Engineer: The target is a peptidase C51 domain-containing protein from Pseudomonadota, possibly just one domain of it.

Target sequence: MFLRPGFLPVLACAAALTIASPQSEAQEPLLQCVPYARQVSGIQIYGDAHSWWQQADGRYAKGQRPAPGAVMAFKPHRAMQLGHVAAVSKVIDSRRVLLDHANWSPINGRKGQIERDVLAEDVSAANDWSEVRVWYTPIGGLGTTRYPVHGFIYPQGRAPRQLQTPPVQIASNAEATRELSRDERKAQRKAERLAEKEARKKLKQIEKQRRDYARYLKQQDKARRETVRMSPPPLPAPQADPIGDLIDRIGG

Starting minibinder: SMAEETINLLKSYLDVGDPDIAENAQNAIDDAESILEHVEEEEMIKALFIQVLRRFRSWLLSR

Folding the sequences together gives this model.
Amino acid sequence: MFLRPGFLPVLACAAALTIASPQSEAQEPLLQCVPYARQVSGIQIYGDAHSWWQQADGRYAKGQRPAPGAVMAFKPHRAMQLGHVAAVSKVIDSRRVLLDHANWSPINGRKGQIERDVLAEDVSAANDWSEVRVWYTPIGGLGTTRYPVHGFIYPQGRAPRQLQTPPVQIASNAEATRELSRDERKAQRKAERLAEKEARKKLKQIEKQRRDYARYLKQQDKARRETVRMSPPPLPAPQADPIGDLIDRIGG
Amino acid sequence: SMAEETINLLKSYLDVGDPDIAENAQNAIDDAESILEHVEEEEMIKALFIQVLRRFRSWLLSR
């Protein structure tokens, strides 16, 4: 039986249609990458991001492959002198993940922005996640810089077996992993297929966004050339406009 | 370089004795430095620097 308010679940969806005005007006908290990675991953490591890789020794499993909930640990690189940490929200395929992280880039001069489900791509020759390109919101696409990565730190309960606290029973620990029941394996496979579907859908959306932004940059370059060509002569006192003078020189 | 010239110009607004101007100039510096960190293509850097400069100029002139 259809709920009559089923036509008004548009209004329940209109709570999302309150135009996300509260969310659009209320900016998310500004966070550094470390506190945010701790919050979303549950990994209890503190201090600068570059130290997380070393601090994980003996406390958390580490590896070279992404997994949902793992933290990607970046090496210091260029202006990112303290490194960076980002949580993996989804694995799309062998070279692509989605990240949840904070303070990757300023947006309108404000640092500490939280970004969810943004693309990162392994660009290493060996597909070992040692170099990545990361979504850069100001261009609406992957940045072009190749960032060096240590690897991934796994939260407890998602760690590879060899780093879990072993029980005292040696025979139980001889097996690589605890055997899942038949029903648990079936549910896990179903969940994995659904997650892959959702990841593919999001990737198509991101690829569309990349194409749209590339078109935007072409239009911006065309408008810049036309603006420079059609600009009126500067006012007789242009020495009060050093910013405008620099814009003109850059546009060239 | 153009990047050094842009950042130095923005830095000249940090010391004008107005905390709102200094904050907005620092935000523009941070954006410019972020562009250099994440983008390597020269023409894209130029286009983004123009956007940063135009935003700061527009704010400054309309305050």

Where does this binder sit?

Analyst: Its second helix meets target loops around W104 and Y147, plus the strand residue Y136. Its first and third helices cover a hydrophobic target helix bearing I243, L246, I247 and I250. However plausible, these structures and binding effects are computed, not measured.

Engineer: Each variant modifies the incumbent, the best binder so far. What about L36→I in helix 2 with E41→L in the following loop?

Analyst: The originals only graze target R78 and T144, respectively. The pair is predicted to be damaging. I36 gains a backbone hydrogen bond to R78 and L41 still grazes T144, so the contacts don't explain the loss.

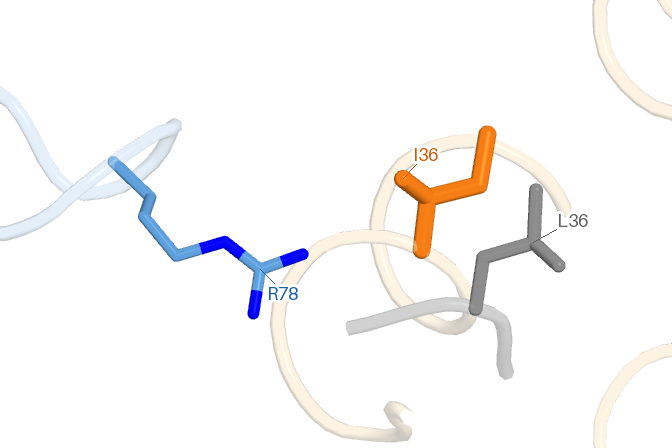
L36→I beside target R78, with the old side chain gray, the new one orange and target residues blue. In every panel, a dashed line is a polar contact in that particular model; the text follows the consensus of the predictions, so the two can differ.

Engineer: And E5→K in helix 1, with I50→F and L53→N in helix 3?

Analyst: E5 touches target L246 and forms a salt bridge with R249, while I50 and L53 cover the hydrophobic helix. Affinity is expected to fall sharply. No reliable pose emerges; charge reversal, crowding or burial of a polar asparagine could each contribute.

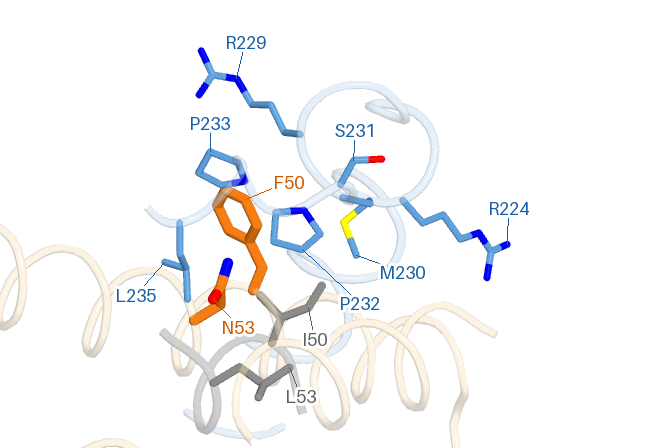
I50→F and L53→N, with target residues including R224, M230 and P232.

Engineer: What of L9→Q in helix 1, plus the loop changes V39→T and E40→K?

Analyst: L9 rests against target P242, I243 and L246, V39 against Y136, and E40 pairs with R78. This is predicted to be severely damaging. The binder's placement becomes uncertain, perhaps because two hydrophobic contacts turn polar and a salt bridge goes.

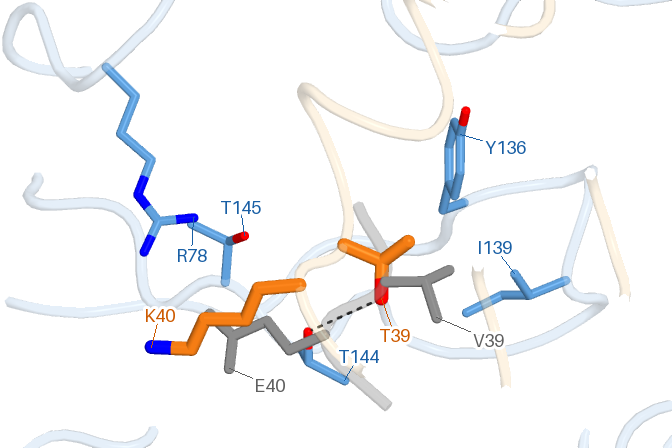
V39→T and E40→K, with target R78, Y136 and T144.

Engineer: How about M2→R in helix 1 and Q51→S in helix 3?

Analyst: M2 lies on target I250, and Q51 skims Y216 and Q220. The changes are expected to reduce affinity. S51 has no stable contact, and R2 keeps I250 but approaches target R249. That repulsion may outweigh a new salt bridge from binder D30 to target K111.

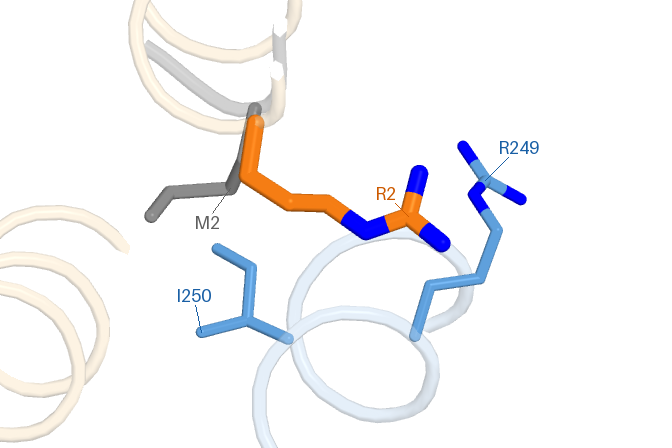
M2→R with target R249 and I250.

Engineer: T6→F in helix 1 and D31→S in helix 2?

Analyst: T6 brushes target L246 and I250, and D31 hydrogen-bonds to the backbone of target G109. The prediction is heavy damage, without a dependable pose. Serine may be too short for that bond, or phenylalanine too bulky for its space.

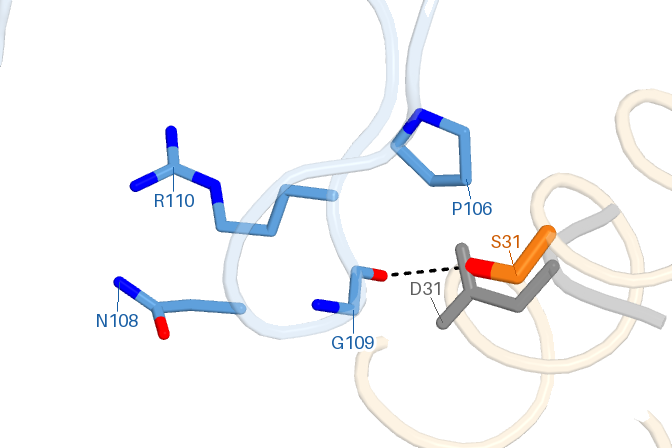
D31→S with target P106, N108, G109 and R110.

Engineer: What happens with E37→W, H38→F and L48→I?

Analyst: At the end of helix 2, E37 and H38 hydrogen-bond to target A79, W104, T144, T145 and Y147. L48, in helix 3, contacts target I139. The variant is predicted to be damaging. The binder sits differently and none of the three keeps a steady contact, suggesting that the polar network helps position it.

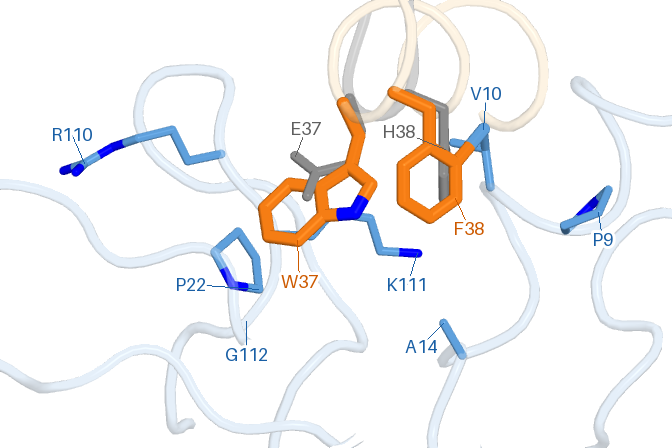
E37→W and H38→F, with target residues including R110, K111 and G112.

Engineer: And E5→Q, L9→I and L60→I?

Analyst: E5 pairs with target R249, L9 sits on the hydrophobic helix, and L60 in helix 3 just reaches I243. These changes are expected to reduce affinity greatly, and no pose is trustworthy. The lost charge might matter, as might isoleucine's branching near the backbone.

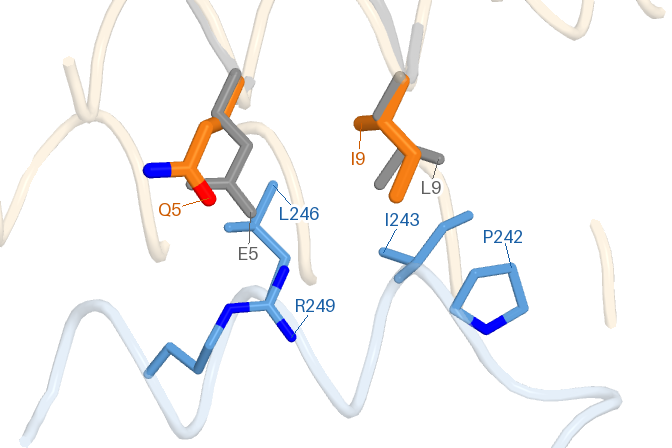
L9→I and E5→Q overlaid on the incumbent's pose, with target P242, I243, L246 and R249.

Engineer: What about R54→S, R57→T and L60→V, all in helix 3?

Analyst: R57 forms a salt bridge with target D241 and leans on I243, while the others lightly touch I247 and I243. The set is predicted to be damaging. Its placement is unresolved, but shorter side chains plausibly cannot reach these partners.

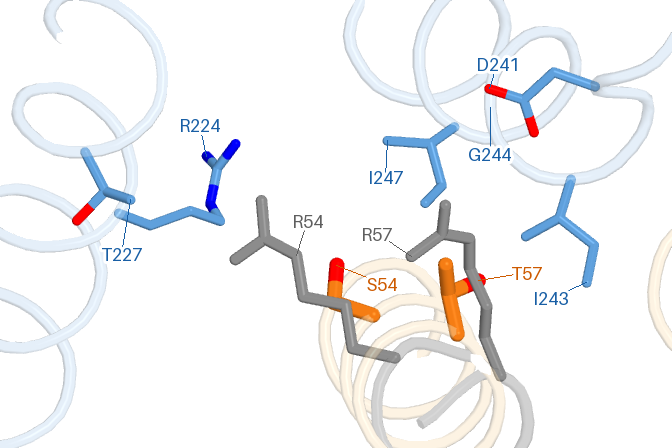
R57→T and R54→S, with target D241, I243 and I247.

Engineer: L9→F, E41→Q and F49→K?

Analyst: L9 meets the hydrophobic helix, E41 grazes target T144, and F49 in helix 3 grazes I250. Reduced affinity is expected, with no clear pose. A ring may crowd position 9, or lysine may unsettle the binder's own packing.

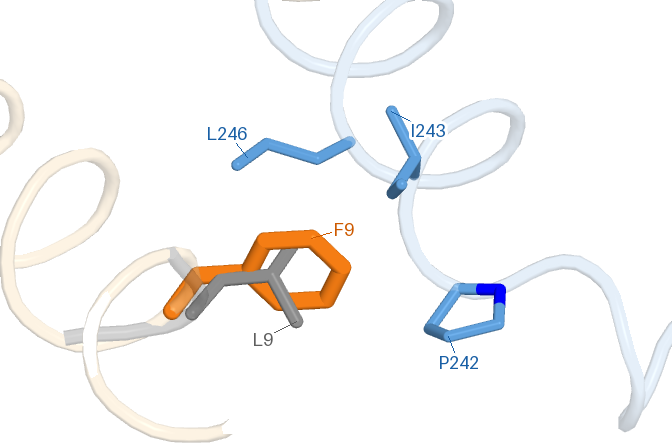
L9→F overlaid on the incumbent's pose, with target P242, I243 and L246.

Engineer: Suppose L9→S comes with K46→L and R54→E in helix 3.

Analyst: L9 covers target P242, I243 and L246, K46 lies against I250, and R54 skims I247. This combination is predicted to be very damaging. No convincing pose results. Serine probably leaves hydrophobic surface uncovered, though its share cannot be separated.

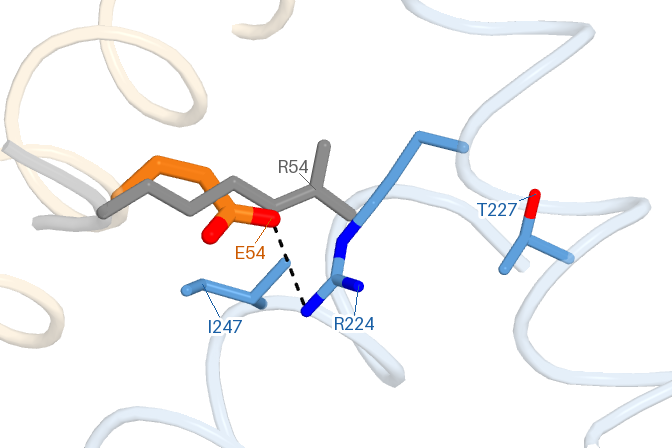
R54→E with target R224, T227 and I247.

Engineer: How do E5→W and T6→L fare?

Analyst: E5 contacts target L246 and R249, and T6 brushes L246 and I250. They are expected to reduce affinity, so the starting design remains the incumbent. W5 lies against L246 and R249 without the salt bridge, and L6 only brushes L246. Extra hydrophobic bulk seems to buy little here.

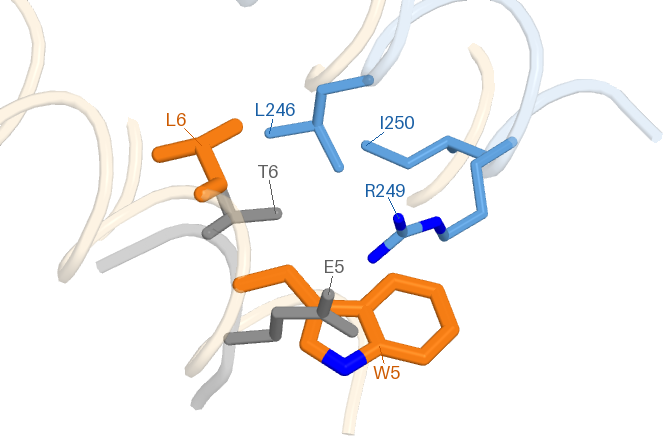
E5→W and T6→L, with target L246, R249 and I250.

Engineer: And E37→Q with E40→T?

Analyst: E37 hydrogen-bonds to target A79, T145 and Y147. E40 pairs with R78 and bonds through its backbone to T144. The pair is predicted to be highly advantageous, and this variant becomes the incumbent. Q37 keeps those bonds and adds one to the backbone of target H77, plausibly because an amide can donate hydrogen bonds. T40 loses the salt bridge but adds a bond to T144 and contact with T145. Binder D30 also pairs with target K111. Neither change can take sole credit.

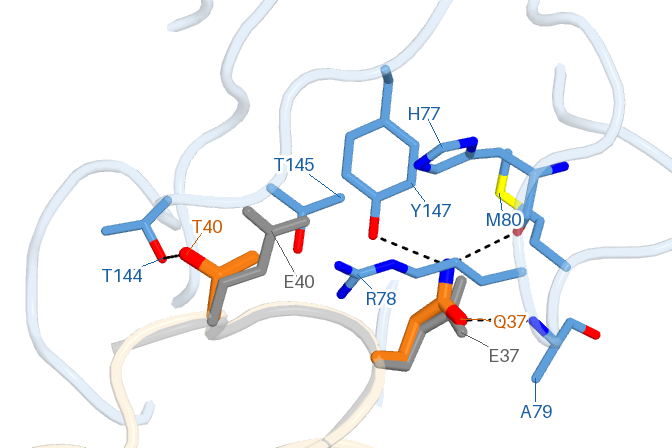
E37→Q and E40→T, with target H77, R78, A79, T144, T145 and Y147.

Engineer: From there, what about S34→Q in helix 2 and E41→D?

Analyst: S34 touches target P106 and hydrogen-bonds to Y136 through both backbone and side chain, while E41 grazes T144. A large reduction in affinity is expected. Q34 keeps P106 but loses both bonds, whereas D41 still grazes T144. This suggests that glutamine is too long for the spot.

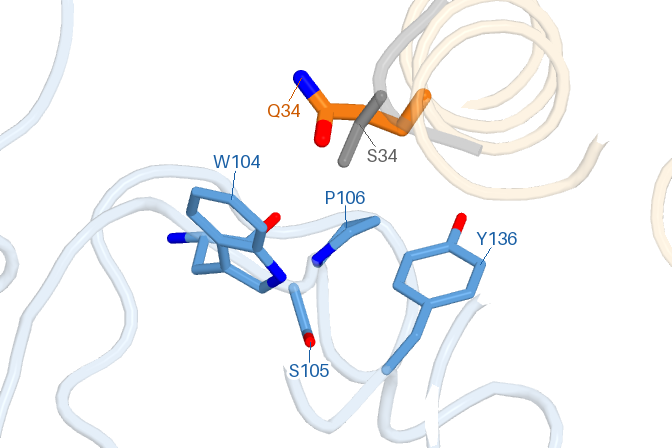
S34→Q with target W104, S105, P106 and Y136.

Engineer: E5→L, H38→R and R55→Q?

Analyst: E5 pairs with target R249, and R55 in helix 3 skims N108. H38 nestles against W104 and Y136 while hydrogen-bonding to the surrounding loops. The variant is predicted to be strongly damaging and has no reliable pose. Arginine probably cannot reproduce histidine's compact fit, though the other changes may contribute.

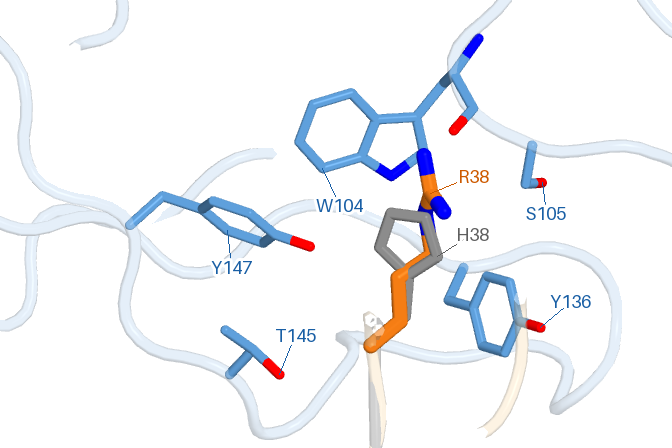
H38→R overlaid on the incumbent's pose, with target W104, Y136, T145 and Y147.

Engineer: What about E5→D, E33→K and L61→Y?

Analyst: E5 contacts target L246 and R249. Neither E33 in helix 2 nor L61 in helix 3 has a steady target partner. The changes are expected to enhance affinity, and all are carried forward. D5 only brushes L246 and R249, and K33 stays unengaged. Y61, however, lies against target R210, Y213 and D241, hydrogen-bonding to D241. Binder Y13 also gains target I206, and binder V16 gains K202 and L203. The broader interface probably outweighs the lost salt bridge, although no change is isolated.

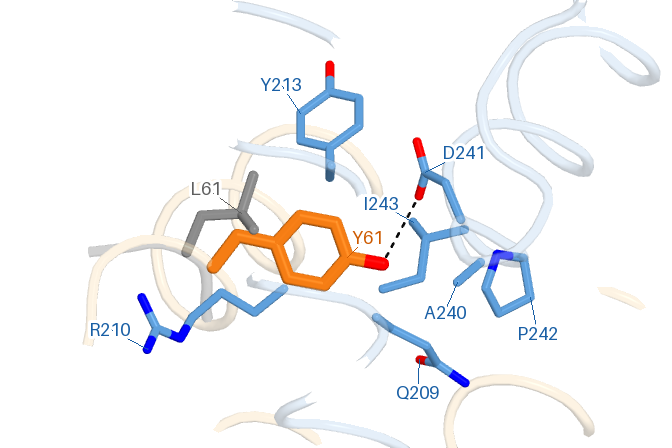
L61→Y with target residues including R210, Y213 and D241.

Engineer: Which design is best overall?

Analyst: The one carrying E5→D, E33→K, E37→Q, E40→T and L61→Y. Together they are expected to enhance affinity greatly over the start, and the interface is modelled with confidence.

Final sequence: SMAEDTINLLKSYLDVGDPDIAENAQNAIDDAKSILQHVTEEEMIKALFIQVLRRFRSWLYSR

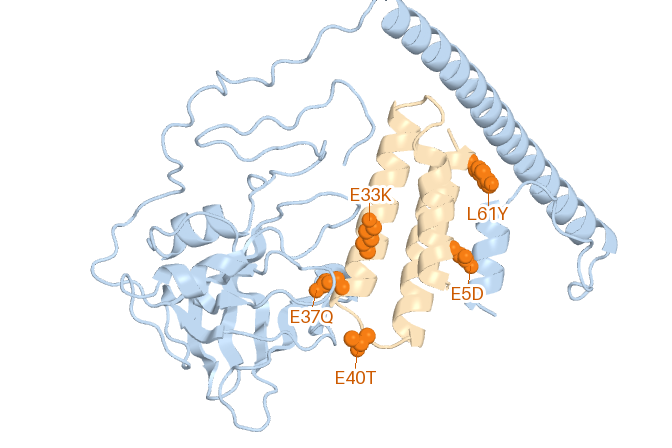
The final complex, with the target pale blue, the binder pale orange and side chains that differ from the start as orange spheres.

Engineer: So what does this target want from a binder?

Analyst: At the target's loops and Y136, the predictions favor closely fitting polar groups: a small hydroxyl at binder position 34, an amide at 37, histidine at 38 and threonine at 40, supported by D30 and D31. Over the hydrophobic helix, they favor nonpolar M2, L9, I50 and L53, with R57 pairing with target D241. Binder Y13, V16 and Y61 extend the contact to the target helix spanning K202 to Y213.

They disfavor polar replacements at binder positions 9 and 53, larger side chains at 34 and 38, and positive charge near target R249. Even nonpolar replacements for L9 appear only in losing variants. Since every change comes with others, these preferences are inferences.